Interviewer: The target is an ASCH domain-containing protein from Verrucomicrobia bacterium SCN 57-15, possibly just one domain of it, and the starting design is a 70-residue minibinder.

Target sequence: MILSFGLAKAPALAKTKTVTRRDWSDKYASQFRPGTIHSAWTAAPYARGKFIGKIEIISIQREALVNLSKSREYAREELRKEGGLWTLPEFLKLFEELRFGHPFRVEFKWL

Starting design: MSEEKKRKKRAKLAELSKDKPKKVRKMLKFLLEAYLNDKIGPGETYSQIKENGGKYAPEARKIFDKVLSV

In silico complex, binder last:
């Protein structure tokens, strides 16, 4: 499958981003089982983008955004894995404005 | 969702986006079909509009809001 990283382009290009949160259906998310390999791009298929690299899924599960508020250490590490672009308040505000409900937390490694 | 509601949403998108650039219309049509086919939720559509809409992202977000509320 193809994943786009346009909102976090720089950390995706640097291959330092290893977690992404996506508002997918359960059916669509089922294609991203642990061990599956996918293509990372700077933009979605309908937009012109550049191939970044291949990724392998480590884990995928729904995780409420409120979980980031449970532990400062957890939030700090998650924000680093998300690409280090936002503070926790900025991150939560962005996802609230985008109307993310119960997103999938997708952890992956670059191949 | 009923097929009638899907048709109404498609018609509304065509109406509201007809005077927008081809790139914006292509993006919104793609996202609506992914939403209507139960691939993505609203958050993913708004995320992709922000990511790929450029200077039209706020306007495209407003159009999509109206389409989803049909």
């Amino acid at each position: 499958m193809i994943l786009s990283f346009g909102l976090a382009k720089a950390p995706a290009l640097a291959k330092t981003k290893t977690v992404t949160r996506r508002d997918w259906s359960d059916k669509y998310a089922s294609q991203f089982r642990p061990g599956t390999i996918h293509s990372a791009w700077t933009a979605a298929p309908y937009a012109r983008g550049k191939f970044i690299g291949k990724i392998e899924i480590i884990s995928i599960q729904r995780e409420a955004l409120v979980n980031l508020s449970k532990s400062r250490e957890y939030a700090r590490e998650e924000l680093r894995k998300e690409g280090g672009l936002w503070t926790l308040p900025e991150f939560l505000k962005l996802f609230e404005e985008l109307r993310f409900g119960h997103p999938f937390r997708v952890e992956f490694k670059w191949l | 969702m009923s097929e009638e509601k899907k048709r109404k949403k498609r018609a509304k998108l065509a109406e509201l986006s007809k005077d927008k650039p081809k790139k914006v219309r292509k993006m919104l049509k793609f996202l609506l079909e992914a939403y209507l086919n139960d691939k993505i939720g609203p958050g993913e559509t708004y995320s992709q509009i922000k990511e790929n809409g450029g200077k039209y992202a706020p306007e495209a977000r407003k159009i999509f809001d109206k389409v989803l509320s049909v």

How does the design sit on the target?

Designer: Every structure and outcome here is a computational prediction, not a measurement. The binder's second helix lays Met27, Phe30 and Leu31 against target Tyr46. The following loop, from Asp38 to Gly41, makes backbone hydrogen bonds with target Asp23 and Ser25.

In the binder's third helix, Glu44 forms a salt bridge with target Arg22, Glu51 hydrogen-bonds to target Ser4 and Gly6, and Gln48 and Asn52 hydrogen-bond to target Tyr46. That helix also rests on the target's Leu7, Leu94, Leu98 and Phe100. From the fourth helix, Arg61 reaches the backbone of target Glu97, and Asp65 pairs with target Arg99.

Interviewer: Call the best design so far the template, with each variant built on it and compared with it. What does K26W+L31W+E44H do?

Designer: Predicted binding is about the same, so the template stays. Binder Trp26 settles against target Tyr46, which the lysine only grazed, and Trp31 hydrogen-bonds to it, but binder Phe30 and Gln48 stop packing there. His44 still lies against target Asp23 and Trp24, without the salt bridge to Arg22. Gains and losses may cancel, though the mutations can't be judged separately.

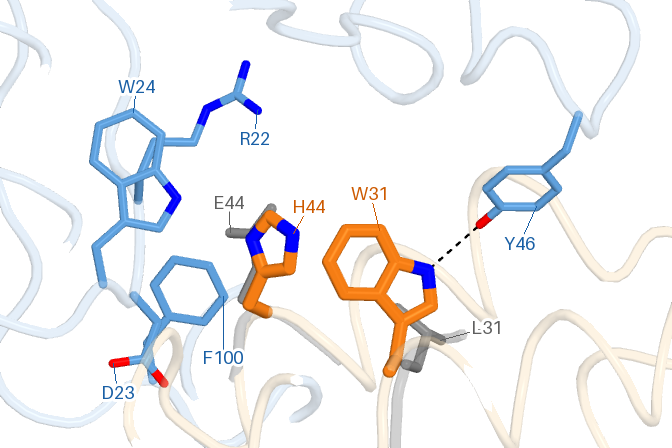
E44H and L31W, with old side chains in gray, new ones in orange, and target residues including Arg22, Trp24 and Tyr46 in blue. Throughout, dashed lines are the polar contacts of just the one model drawn; a bond that most other predictions lack is treated as absent in the text.

Interviewer: What about E51A, in the third helix?

Designer: It is predicted to strengthen binding, and it becomes the template. The glutamate's hydrogen bonds to target Ser4 and the Gly6 backbone disappear, as does binder Leu31's contact with target Tyr46. Alanine still packs on target Gly6 and Leu7. Perhaps those bonds don't repay the cost of pulling a charged group out of water, and a small, helix-friendly residue fits more easily.

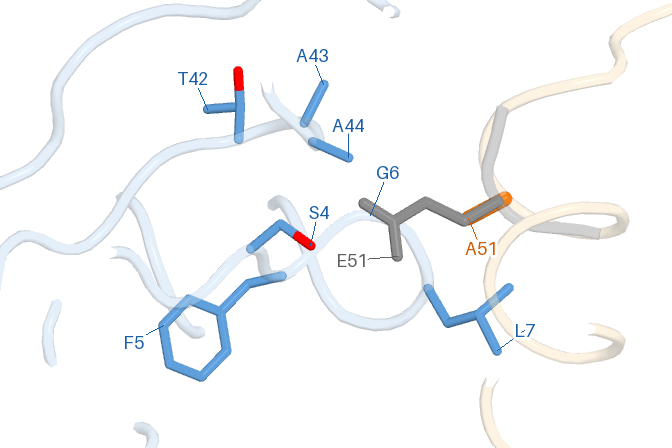
E51A beside target Ser4, Gly6 and Leu7.

Interviewer: And N52V, next door?

Designer: That variant is less likely to bind, by the model, and is dropped. Valine keeps the asparagine's packing on target Tyr46 and Ala47 but cannot hydrogen-bond to the tyrosine. New hydrogen bonds from binder Glu44 and Gln48 apparently don't compensate, which suggests position 52 benefits from a polar tip.

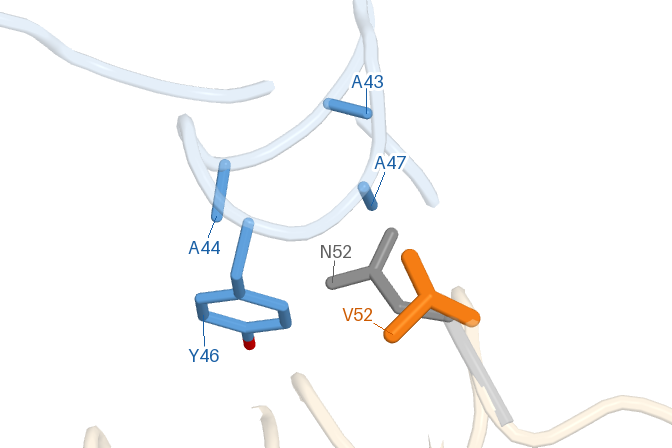
N52V with target Tyr46 and Ala47.

Interviewer: How does K50D fare in the same helix?

Designer: It is predicted to bind much more weakly, so Lys50 stays. The lysine lies across target Leu7, Leu94 and Leu98, whereas aspartate hardly reaches the patch. Lysine's long hydrocarbon stem can cover leucines while its charge remains in water. Aspartate probably leaves them uncovered and brings a charge too close.

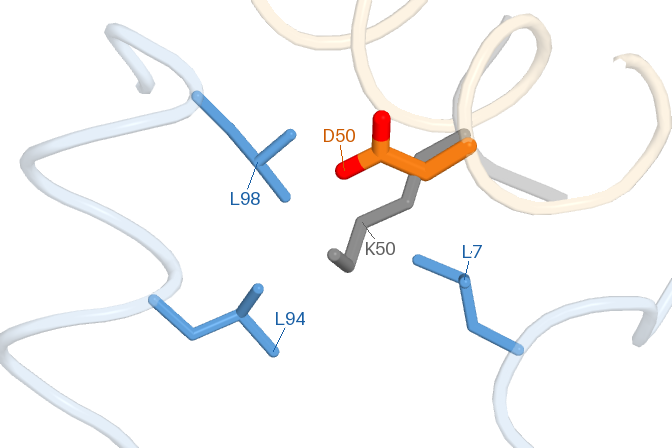
K50D with target Leu7, Leu94 and Leu98.

Interviewer: What happens with G41M, in the loop?

Designer: The model makes it far less likely to bind, and glycine is kept. In the template, Gly41 makes a backbone-to-backbone hydrogen bond with target Asp23. The variant has no reliable docked position, so its contacts can't be read. Glycine may allow a turn, or a close approach, that a long side chain prevents.

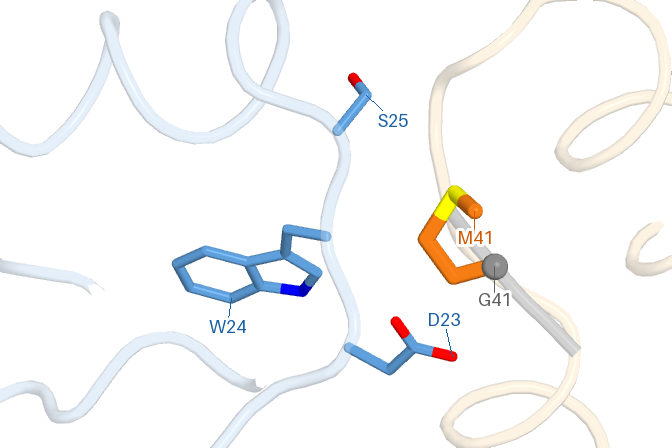
G41M laid onto the template's pose, near target Asp23, Trp24 and Ser25.

Interviewer: What comes of combining K39Q+E44Q+D65N?

Designer: Together they are predicted to weaken binding, and none is adopted. Binder Gln39 keeps the lysine's contacts with target Ser25 and Tyr28. Gln44 hydrogen-bonds to the backbone of target Asp23 but has no salt bridge to Arg22, and Asn65 only brushes target Arg99. Neutralizing the acids that face those arginines is the likely cost, though the blame can't be divided.

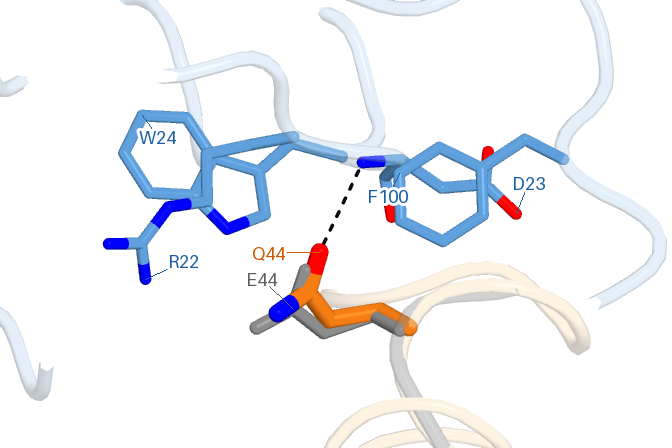
E44Q among target Arg22, Asp23, Trp24 and Phe100.

Interviewer: And P42F, at the start of the third helix?

Designer: Predicted binding is much weaker, so the template keeps its proline. Pro42 only skims target Asp23 and Leu98. Phe42 gains a backbone hydrogen bond to Asp23, but binder Lys39 loses one to target Ser25, and binder Asp65 parts from target Arg99. The bulky ring may shift the binder enough to disturb these distant contacts.

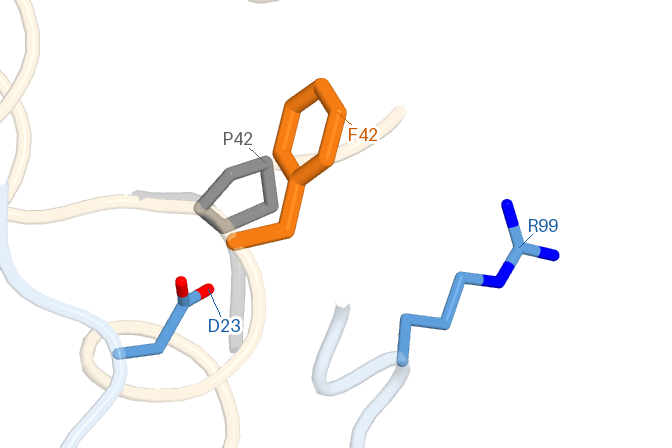
P42F with target Asp23 and Arg99.

Interviewer: What does the model make of A34M+S47M+Q48H?

Designer: This variant is predicted to bind more tightly, and all its mutations enter the template. In the second helix, Met34 reaches target Tyr28, where alanine had no lasting contact. In the third, Ser47 touched only target Phe100, while Met47 also meets Leu7, Arg22 and Leu98. His48 preserves the glutamine's packing and hydrogen bond with target Tyr46.

Binder Glu44 also gains packing on target Arg22 and hydrogen bonds to Trp24 and the Asp23 backbone. Better filling of nonpolar space is a plausible explanation, but no single mutation can take the credit.

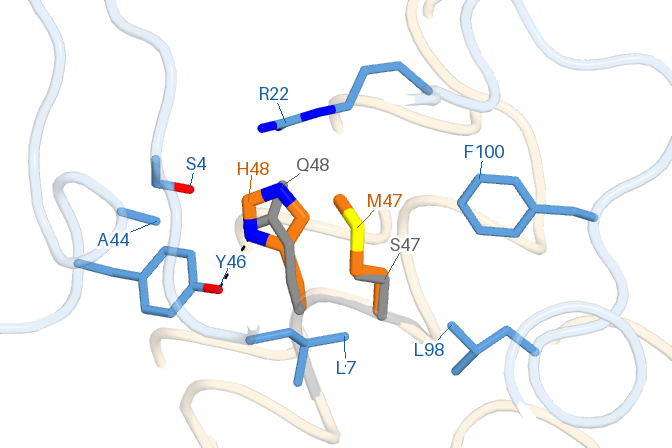
S47M and Q48H with target Leu7, Arg22, Tyr46, Leu98 and Phe100.

Interviewer: What about reversing a charge in the loop with K39E?

Designer: Predicted binding hardly moves, and Lys39 remains. Glutamate makes the same backbone hydrogen bonds to target Ser25 and the same contact with Tyr28. Since glutamine kept them too, the position seems to work through its backbone and side-chain stem, whatever the charge.

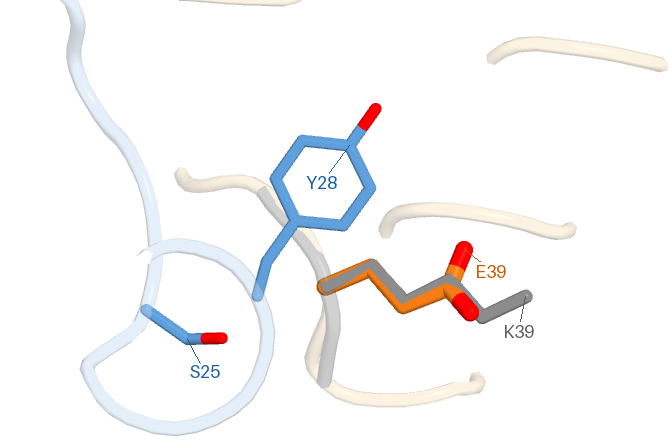
K39E beside target Ser25 and Tyr28.

Interviewer: And F30V, in the second helix?

Designer: It is about as likely to bind, by the model, so nothing is carried forward. Valine packs on target Tyr46 as phenylalanine did, although binder His48 stops doing so. An aromatic ring at position 30 appears dispensable.

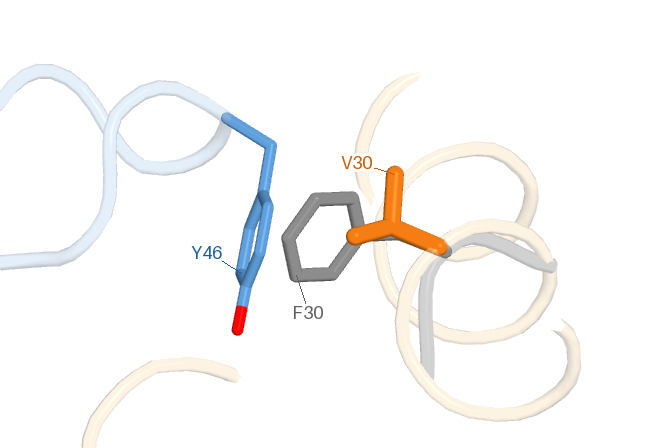
F30V next to target Tyr46.

Interviewer: How does D65F turn out, in the fourth helix?

Designer: It is predicted to weaken binding sharply, and it is set aside. The salt bridge to target Arg99 goes, and phenylalanine finds no stable contact in exchange. The binder's own Tyr46 also leaves Arg99, and its Met47 leaves target Arg22. Together with the variant containing D65N, this suggests that the acid helps anchor this side of the interface.

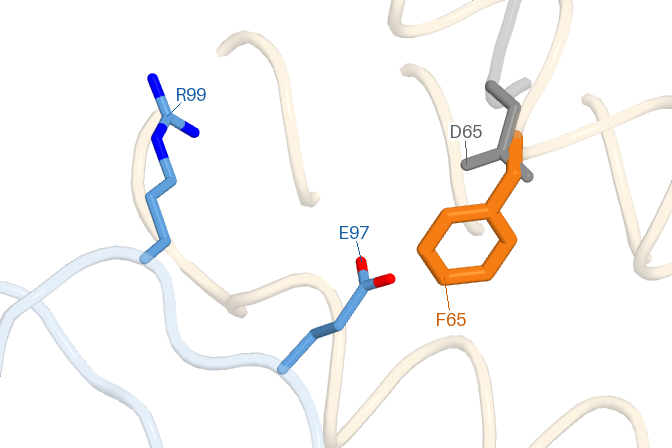
D65F with target Glu97 and Arg99.

Interviewer: Back at position 30, what does F30K do?

Designer: There is no real change in predicted binding, and the template stands. Lysine also packs on target Tyr46, presumably through its stem. Binder His48 loses its packing and hydrogen bond there, and binder Lys23 comes near the like-charged target Arg48, at no evident net cost. Position 30 accepts quite different side chains.

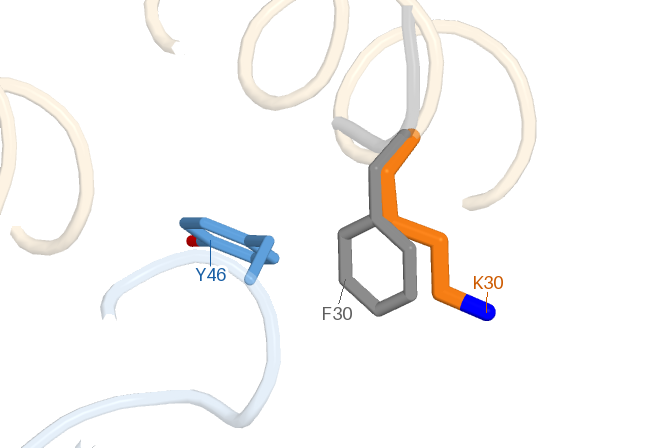
F30K next to target Tyr46.

Interviewer: What about M47Y, in the third helix?

Designer: The variant is predicted to bind more weakly, so Met47 is retained. Tyrosine still touches target Leu7, Leu98 and Phe100 but loses the contact with Arg22. A flexible methionine probably follows this pocket's shape better than a rigid ring with a polar tip.

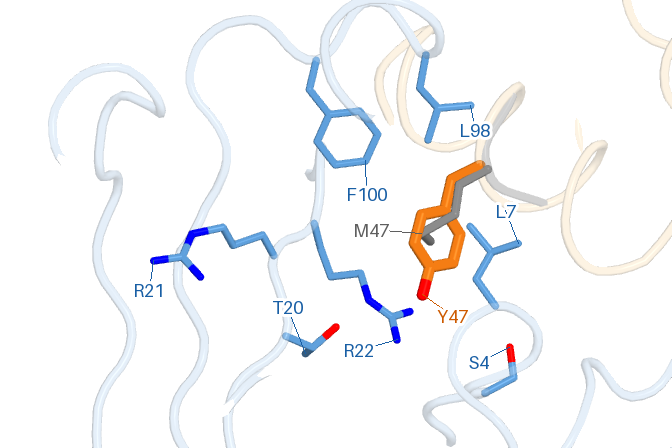
M47Y among target Leu7, Arg22, Leu98 and Phe100.

Interviewer: And E44K, a turn earlier in that helix?

Designer: By the model it is much less likely to bind, and Glu44 stays. The glutamate pairs with target Arg22 and hydrogen-bonds to Asp23 and Trp24. With lysine, the prediction finds no convincing way to dock the binder, plausibly because a positive charge now faces the arginine. Histidine was tolerated here alongside other mutations, so repulsion may matter more than simply losing the salt bridge.

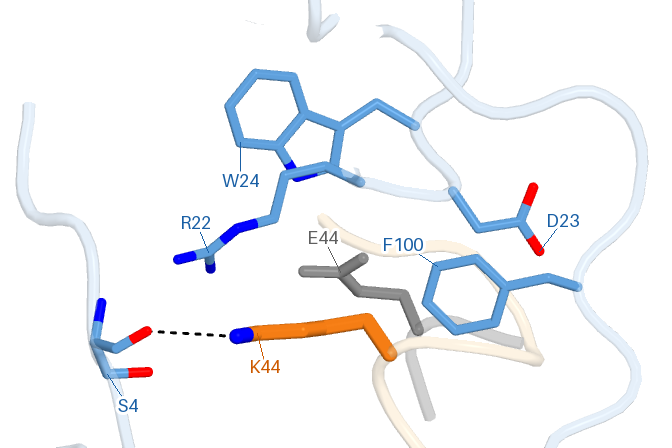
E44K with target Arg22, Asp23 and Trp24.

Interviewer: What is the result of H48V, also in the third helix?

Designer: A large drop in predicted binding, so it is not kept. His48 packs against and hydrogen-bonds to target Tyr46, while the valine variant has no dependable pose. Those contacts don't explain the result, since F30K loses them without harm. Valine branches close to the backbone, and might strain the helix or crowd its neighbors.

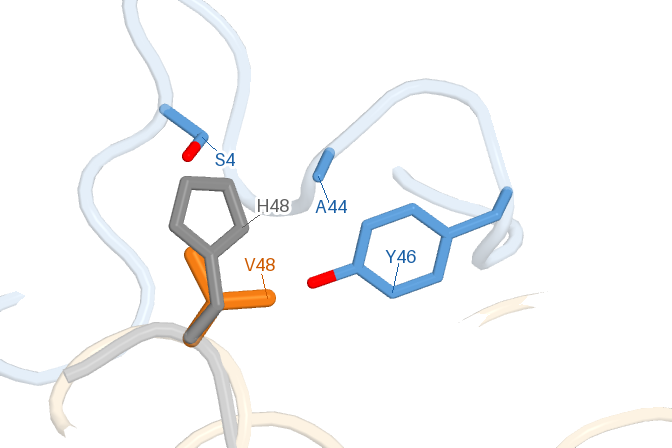
H48V laid onto the template's pose, near target Ser4, Ala44 and Tyr46.

Interviewer: What about I40L, in the loop?

Designer: Binding is predicted to be much the same, and the template is unchanged. Isoleucine sits at the fringe of target Asp23, Trp24 and Ser25, while leucine packs on Tyr28. An added contact doesn't necessarily improve a design.

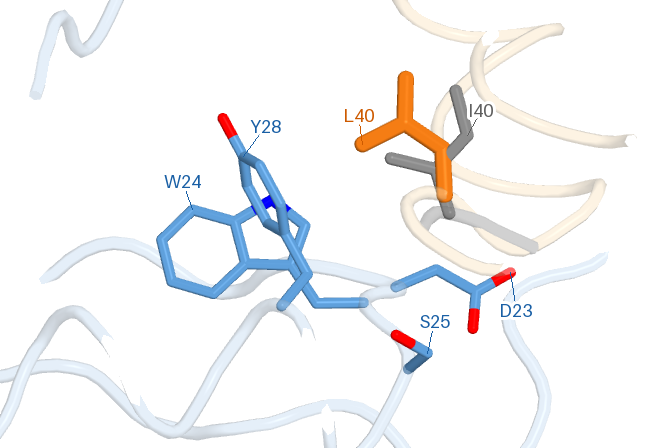
I40L with target Asp23, Trp24, Ser25 and Tyr28.

Interviewer: Returning to position 52, how does N52D do?

Designer: It is more likely to bind, by the model, and becomes the template. Aspartate keeps the hydrogen bond and packing with target Tyr46, though not the contact with Ala47. Binder Leu31 returns to that tyrosine as His48 leaves it, and binder Phe30 gains target Pro45. A carboxylate may accept the tyrosine's hydrogen bond better than an amide does, which also fits the weaker prediction for valine.

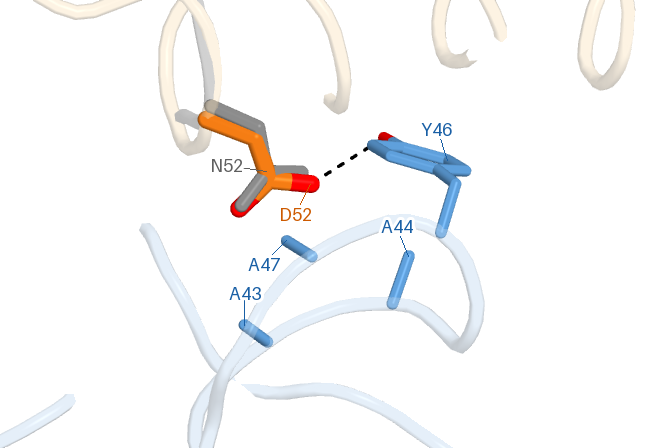
N52D beside target Tyr46 and Ala47.

Interviewer: And P42K, at the head of the third helix?

Designer: The model sees little difference in binding, so Pro42 stays. Lysine, like proline, scarcely meets target Asp23 and Leu98. Proline itself therefore seems unnecessary, and phenylalanine's trouble more likely lies in its bulky ring, since a flexible lysine can turn toward water.

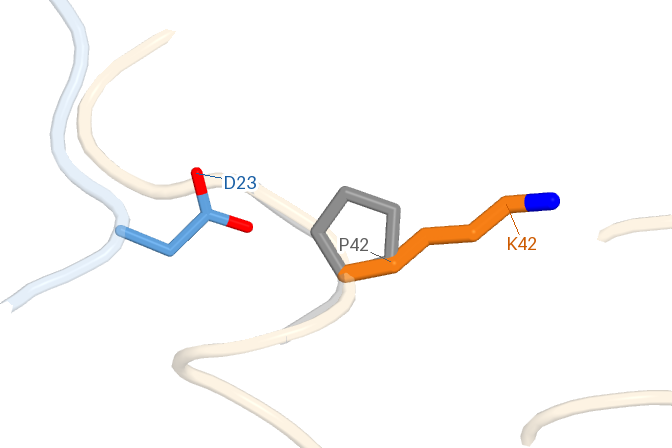
P42K near target Asp23.

Interviewer: What does A51L do, further along that helix?

Designer: Leucine is predicted to weaken binding, and Ala51 is kept. It touches the same target residues, Gly6 and Leu7, but binder Glu44 loses its hydrogen bond to target Trp24, Met47 leaves target Arg22, and Leu31 leaves target Tyr46. The larger side chain may push the helix outward. Alanine outperforms both glutamate and leucine, which points to limited room.

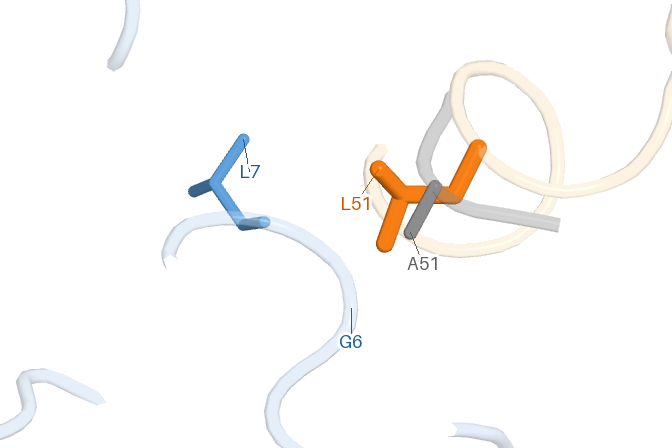
A51L against target Gly6 and Leu7.

Interviewer: Which design is best overall?

Designer: The one carrying A34M+S47M+Q48H+E51A+N52D. It is predicted to bind far more tightly than the starting design, and its interface is modelled with confidence.

Final design: MSEEKKRKKRAKLAELSKDKPKKVRKMLKFLLEMYLNDKIGPGETYMHIKADGGKYAPEARKIFDKVLSV

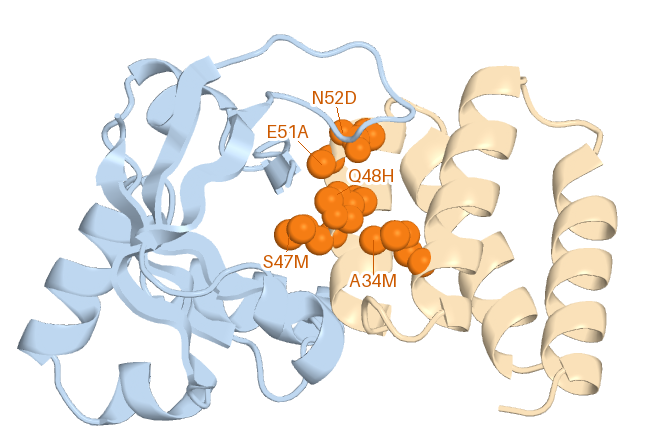
The whole final complex, with the target in pale blue, the binder in pale orange, and side chains that differ from the start as orange spheres.

Interviewer: So what does this target want from a binder?

Designer: The predictions favor a third helix fitted closely to the target's nonpolar patch. That means flexible methionine at binder position 47, against target Leu7, Leu98 and Phe100, a long-stemmed lysine at 50 over the leucines, and a small alanine at 51 beside target Gly6. Around that patch, they favor binder acids: Glu44 for target Arg22, Asp65 for target Arg99 and Asp52 for target Tyr46.

The binder's loop supplies backbone hydrogen bonds to target Asp23 and Ser25, with glycine preferred at 41. Met34 and His48 belong to the best design, although their separate benefits are unproven. Binder positions 30, 39 and 40 tolerate the substitutions tried.

The predictions argue against lysine at 44, aspartate at 50, valine at 48 or 52, larger side chains at 41 or 51, and aromatic rings at 42, 47 or 65.